# Substitutions in a minibinder against a HindI endonuclease subunit-like protein

The target was a bacterial type I restriction enzyme HindI endonuclease subunit-like C-terminal domain-containing protein.

Target sequence: MSSRGAAFRASFNASAYQRGEKLGLTEEEAAFYDALGTNDSAVQALGDENLRFIAQELTRAIRENVTIDWTEREAVRARLRVMVKRILRKYGYPPDKQEAATRTVLEQAEVLCAEWAE

Starting binder sequence: SERERRLRLEERGVEELRRRILRAAERVREEAEREGPGAVSPKELRTRLVLAIARQFDAFAERYADVFSEEELDRVFSGVAKLAAEIIAAAQ

The two are predicted to dock like this:
């Protein structure tokens, strides 16, 4: 758990943390921000400002939905998946990239939620 | 049948949300034009559109929370997602 969290943070330290800090993002928000920006078409369509809004809402929504049961429960994952897709849709994330971005965001959420439970 | 009635209700929901999104986008563009040539950058216009459209999704979900199930609401949102993305992309 901690080694996965450490590797996650180290992976994002050079670029994601610096971009997130410039935009006023927390460490967790920056992780989602970077995950959303791995798709160049999303960065080009939305820009850094709007990806920031998505990352902030994802962080809040995930935190609010995992405080009871944070880990390997399939029902929690299913609910998070629906919630993530809905957030991406309302902010206009490219439809052809939404499935891949949802998967990446959920992977980040699992790592973050496991670290939080520690 | 009940299924047919729910599908027609979903179709009406899609039409309503499309109208709200288009009107919100039109208002954003009109407001930007009234500020004068070059007053609103393409980047700022895009941000205004993104936020205005997101507010329409949220308002729709809140207004019709007692009408649509979560699954039905997701289908309505999916029905307009491409339009929303196209409006935002066009605002470069």
């Amino acid at each position: 758990m901690s080694s996965r969290g450490a590797a996650f943070r180290a992976s994002f330290n050079a670029s994601a943390y610096q971009r997130g800090e410039k935009l006023g993002l927390t460490e967790e928000e920056a992780a989602f921000y970077d995950a959303l920006g791995t798709n160049d078409s999303a960065v080009q369509a939305l820009g850094d400002e709007n990806l920031r809004f998505i990352a902030q809402e994802l962080t809040r929504a995930i935190r609010e939905n995992v405080t009871i049961d944070w880990t390997e429960r399939e029902a929690v994952r299913a609910r998070l998946r629906v919630m993530v897709k809905r957030i991406l849709r309302k902010y206009g994330y490219p439809p052809d990239k939404q499935e891949a971005a949802t998967r990446t965001v959920l992977e980040q959420a699992e790592v973050l939620c496991a670290e939080w439970a520690e | 049948s009940e299924r047919e009635r729910r599908l027609r209700l979903e179709e009406r929901g899609v039409e309503e949300l499309r109208r709200r999104i288009l009107r919100a986008a039109e208002r954003v563009r009109e407001e930007a034009e009234r500020e004068g040539p070059g007053a609103v950058s393409p980047k700022e216009l895009r941000t205004r559109l993104v936020l205005a459209i997101a507010r329409q999704f949220d308002a729709f979900a809140e207004r019709y929370a007692d009408v649509f199930s979560e699954e039905e609401l997701d289908r309505v949102f999916s029905g307009v997602a491409k339009l929303a993305a196209e409006i935002i992309a066009a605002a470069q």

All structures were computed, and whether a substitution strengthened, weakened or preserved binding was likewise predicted rather than measured.

## Round 1: F57V

The starting design served as the parent, the best design so far. F57V changed a residue in the binder's second helix that rested against target K90. All told, the variant was predicted to bind far more weakly, and it was dropped. No reliable bound arrangement emerged. Valine probably covered too little of the lysine's long hydrocarbon stem.

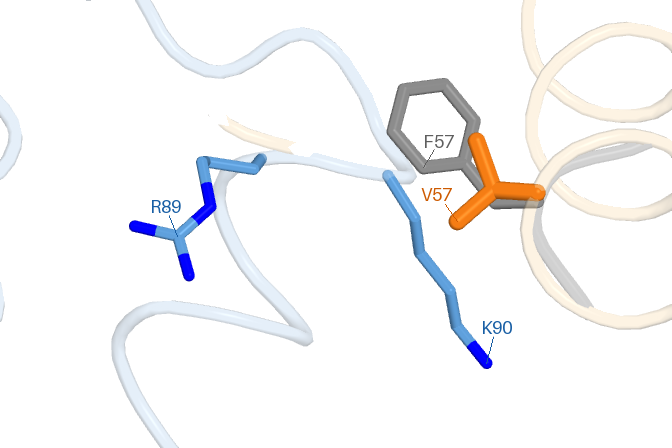
F57V on the parent's pose near target R89 and K90, with the old side chain gray, the new one orange and target residues blue. Each close-up shows one of several predicted models, with close polar atoms joined by dashes; the discussion ignores those that don't recur across predictions.

## Round 2: K82Y

In the binder's third helix, K82 only grazed target P95. The predicted verdict on K82Y was improved binding, and the variant became the parent. The tyrosine lay against P95. Aromatic rings pair well with proline rings, which likely made tyrosine a better partner than a flexible, charged lysine.

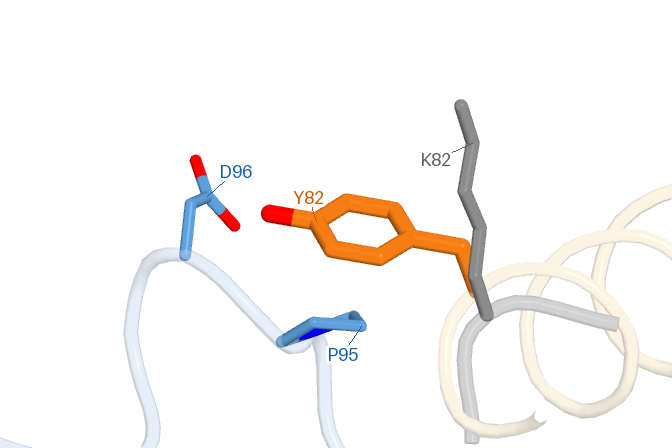
K82Y beside target P95 and D96.

## Round 3: F77I

Binder F77, also in the third helix, leaned on target R86 and R89. With F77I in place, the binder was expected to bind much worse, so phenylalanine stayed. The variant could not be placed with confidence. Isoleucine is hydrophobic too, but it lacks the flat aromatic face that probably suited these arginines.

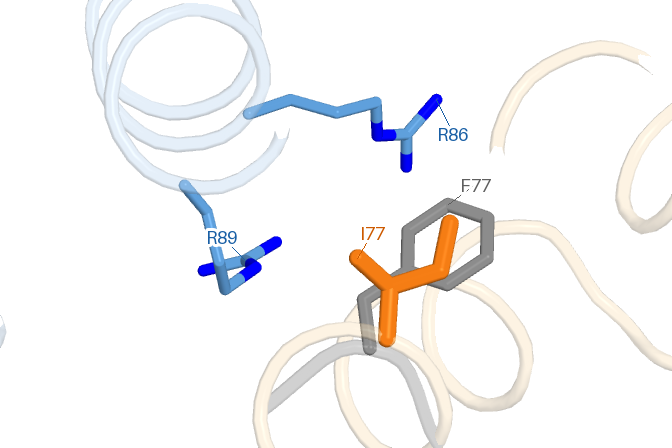
F77I on the parent's pose near target R86 and R89.

## Round 4: A85N

A85, farther along the binder's third helix, contacted target P95. A85N strongly disfavored binding in the prediction and was discarded. The model gave no dependable pose. A polar amide may have been a poor match for the nonpolar proline ring, and asparagine also favors helices less than alanine does.

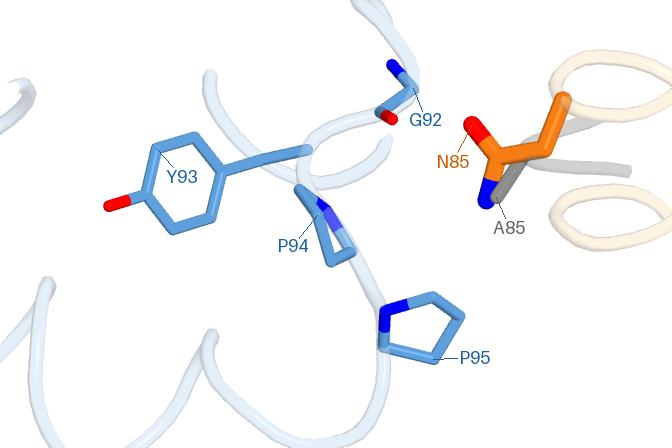
A85N near target G92, Y93, P94 and P95.

## Round 5: A89L

Binder A89, near the end of the third helix, had no consistent contact with the target. All told, the A89L variant was predicted to bind far more weakly, leaving the parent unchanged. Its placement was uncertain, and the contacts did not explain the loss, although crowding by the larger leucine was one possibility.

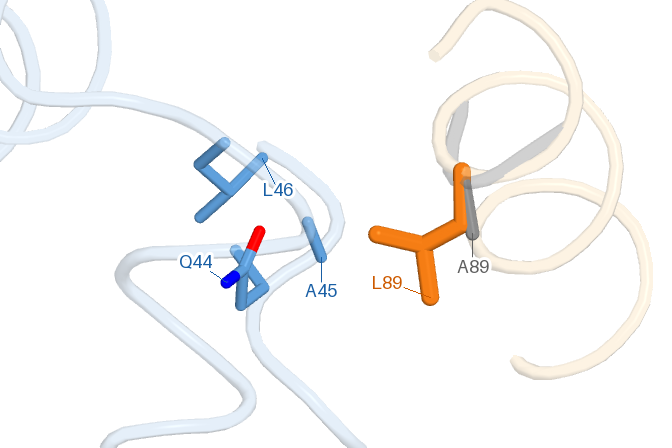
A89L on the parent's pose near target Q44, A45 and L46.

## Round 6: V50T

V50, in the binder's second helix, nestled against target N50 and Y91. The computed verdict on V50T was sharply reduced binding, and valine was retained. No convincing complex was found. Threonine has nearly the shape of valine but trades a methyl group for a hydroxyl, suggesting that the site needed a nonpolar surface.

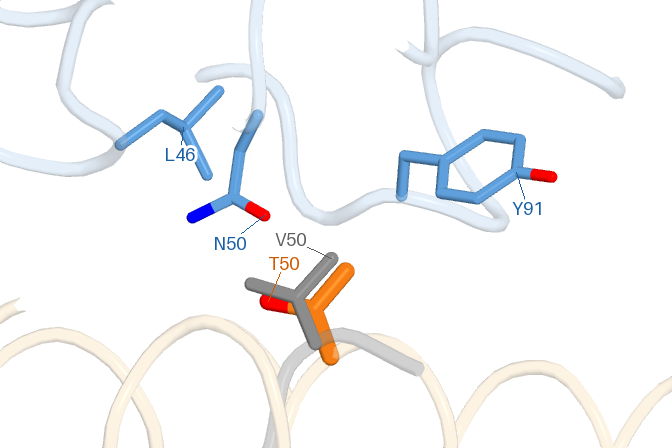
V50T on the parent's pose near target L46, N50 and Y91.

## Round 7: V50Q

V50Q replaced the same binder valine, which lay against target N50 and Y91, with a longer side chain. With this substitution, the binder was expected to bind much worse, and it was set aside. The modelled binder adopted a different pose, in which Q50 touched target F12 and A16 and hydrogen-bonded to R19 and the F12 backbone. These contacts came in place of the original ones, probably because a polar residue again suited the original site poorly.

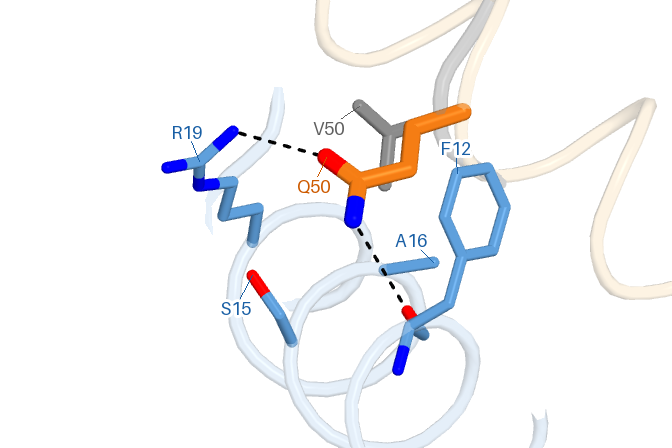
V50Q near target F12, S15, A16 and R19, with the parent laid onto the variant's pose.

## Round 8: A54V

Binder A54, one helical turn beyond V50, sat against target K90 and Y91. A54V heavily disfavored predicted binding and was not kept. The variant had no well-defined docking position. Alanine probably allowed a close approach that two extra methyl groups obstructed.

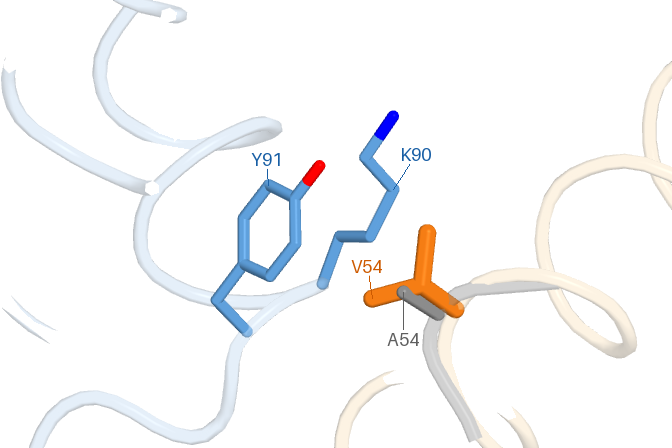
A54V on the parent's pose near target K90 and Y91.

## Round 9: D74I

D74, in the binder's third helix, formed salt bridges with target R86 and R89. All told, the D74I variant was computed to bind far more weakly, so aspartate remained. No trustworthy pose was obtained. Isoleucine cannot form either bridge, and the likely cost was the loss of a negative charge shared by two arginines.

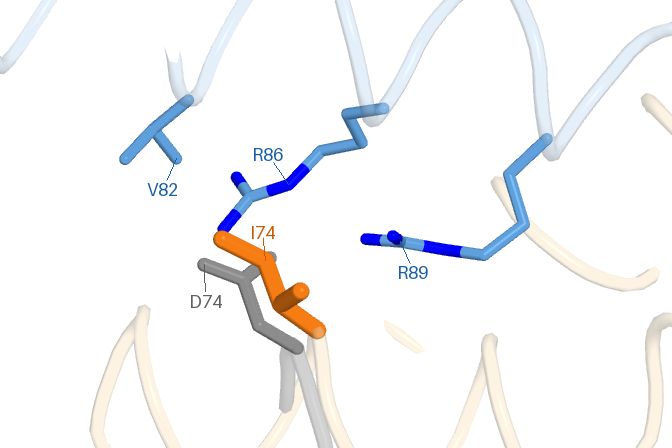
D74I on the parent's pose near target V82, R86 and R89.

## Round 10: L51Y

L51, in the binder's second helix, made a hydrophobic contact with target F53. The predicted verdict on L51Y was greatly reduced binding, and the parent stood. The model did not settle on a complex. Although two aromatic rings can pair favorably, tyrosine may have been too long and rigid for the space that leucine filled.

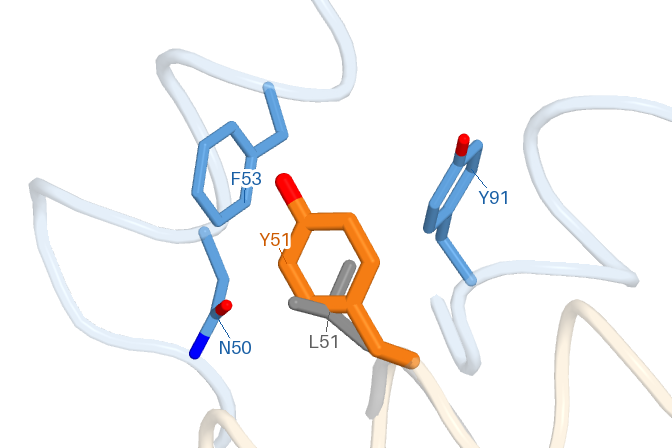
L51Y on the parent's pose near target N50, F53 and Y91.

## Round 11: E70H

E70, early in the binder's third helix, formed a salt bridge with target R86. With E70H in place, the binder was expected to bind much worse, and the substitution was rejected. Its bound position remained unresolved. Histidine is mostly uncharged at neutral pH, so it presumably could not replace the attraction between glutamate and arginine.

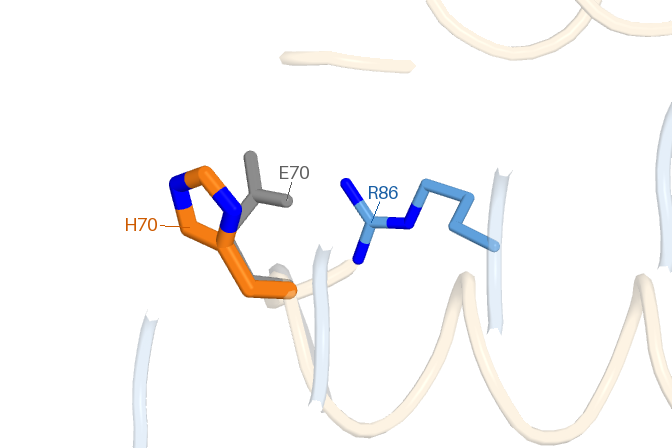
E70H on the parent's pose near target R86.

## Round 12: Q92L

Q92, the binder's last residue, lay in a loop and hydrogen-bonded to the backbone of target Q44 and A45. Q92L strongly disfavored binding in the model, so glutamine was kept. No reliable pose resulted. A leucine side chain cannot form hydrogen bonds, and the substitution may have released this end of the binder.

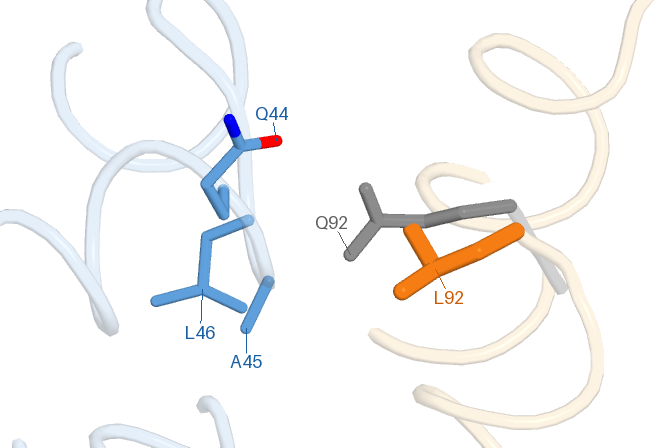
Q92L on the parent's pose near target Q44, A45 and L46.

## Round 13: T47L

T47, in the binder's second helix, only brushed target N50 and F53. All told, the T47L variant was predicted to bind far more weakly and was dropped. It could not be docked convincingly. Such light contacts did not account for so large a loss, though leucine may have fitted poorly beside the polar asparagine.

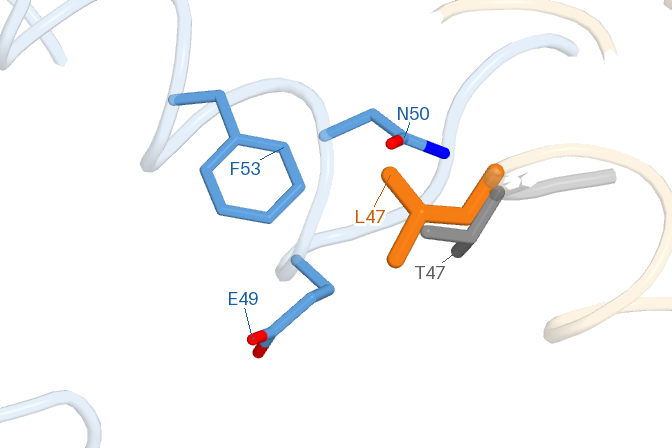
T47L on the parent's pose near target E49, N50 and F53.

## Round 14: S78N

S78, in the binder's third helix, hydrogen-bonded to target R89. The computed verdict on S78N was sharply reduced binding, and the K82Y design remained the parent. The variant's placement was uncertain. Asparagine may have disturbed the serine's hydrogen bond while offering no charge to attract the arginine.

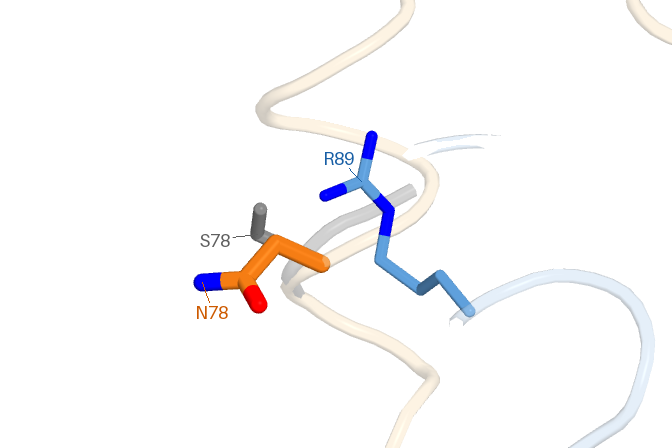
S78N on the parent's pose near target R89.

## Round 15: A85Y

A85Y returned to the binder alanine that contacted target P95. With tyrosine in place, the binder was expected to bind better, and this variant, carrying both K82Y and A85Y, became the parent. Y85 spread across target A45, P94 and P95, while binder T47 gained a hydrogen bond to target N50. The position evidently had room for a large residue. Read alongside A85N, the result suggested that a broad ring suited this nonpolar patch better than a short amide.

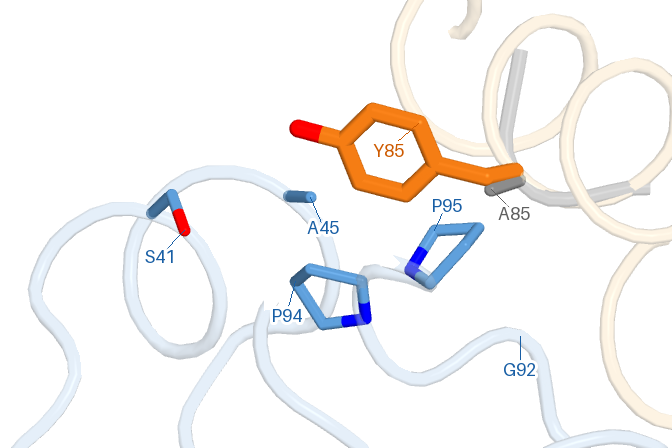
A85Y near target S41, A45, G92, P94 and P95.

## Round 16: S78D

In the new parent, binder S78 made only glancing contact with target R89. S78D favored binding in the prediction and was carried forward with both tyrosines. D78 formed salt bridges with target K85 and R89, although a backbone hydrogen bond between binder E70 and target R86 was lost. Aspartate and asparagine are similar in size, so the contrast with S78N pointed to negative charge as the advantage, with the caveat that the two were tested in different parents.

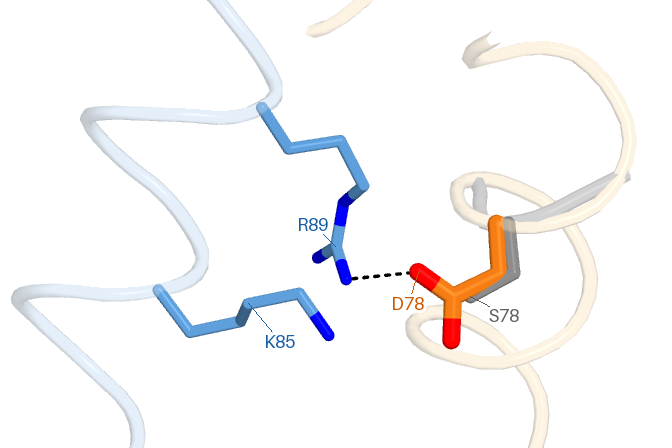
S78D beside target K85 and R89.

## Round 17: T47L

T47L was tested again, now in a parent whose T47 hydrogen-bonded to target N50. All told, the variant was predicted to bind more weakly, and threonine stayed. L47 scarcely reached N50, and the hydrogen bond was gone. That loss probably contributed, but leucine had also fared poorly before the bond appeared, suggesting a more general preference for a small polar residue here.

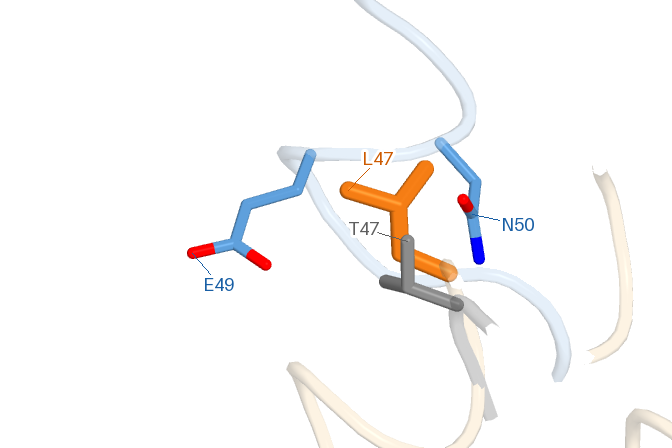
T47L beside target E49 and N50.

## Round 18: V50S

V50S shortened the binder valine that rested against target N50 and Y91. The predicted verdict was greatly reduced binding, and the parent was retained. S50 hydrogen-bonded to the backbone of target Y91, and the backbone hydrogen bond between binder E70 and target R86 returned, but binder R46 no longer lay against target L46. The added bonds apparently did not repay the lost packing. Threonine, glutamine and serine differ in size but are all polar, which pointed to a need for hydrophobic contact.

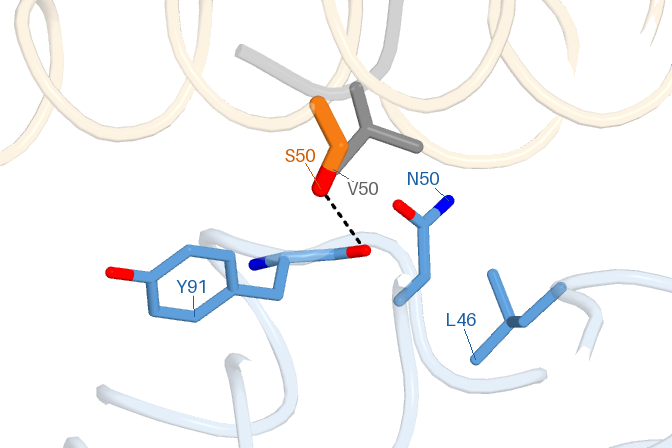
V50S near target L46, N50 and Y91.

## The final design

The best design was the round 16 variant, which combined S78D, K82Y and A85Y, all in the third helix. It was predicted to bind far better than the starting design, through a confidently modelled interface.

Final binder sequence: SERERRLRLEERGVEELRRRILRAAERVREEAEREGPGAVSPKELRTRLVLAIARQFDAFAERYADVFSEEELDRVFDGVAYLAYEIIAAAQ

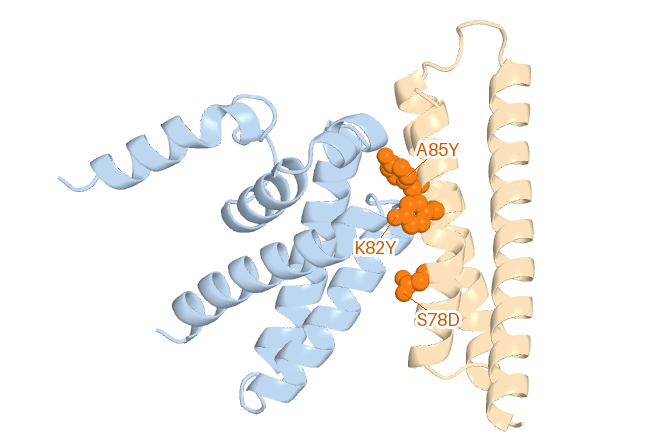
The final complex, with the target pale blue, the binder pale orange and side chains that differ from the start shown as orange spheres.

## What the predictions favor against this target

Along the binder's third helix, the predictions favored acidic residues at positions 70, 74 and 78, facing the basic patch of target K85, R86 and R89. They also favored aromatic rings, with F77 against target R89 and with Y82 and Y85 over the proline-rich patch around target P95.

In the second helix, the models preferred a close nonpolar fit: V50 and a small A54 against target Y91, L51 against target F53, and aromatic F57 along target K90. Hydrogen bonds from binder T47 to target N50 and from binder Q92 to the target backbone completed the arrangement. Binder K43, R46, D58 and A81 also made contacts, but their preferences were not tested.

The predictions argued against removing the acidic charges, trading either phenylalanine for an aliphatic residue, or placing a polar residue at binder position 50. They also disfavored asparagine at 78 or 85, leucine at 47 or 92, and the bulkier residues tried at 51, 54 and 89. Added size was favored where it supplied a matching partner, either a ring for a proline or a carboxylate for a positive charge.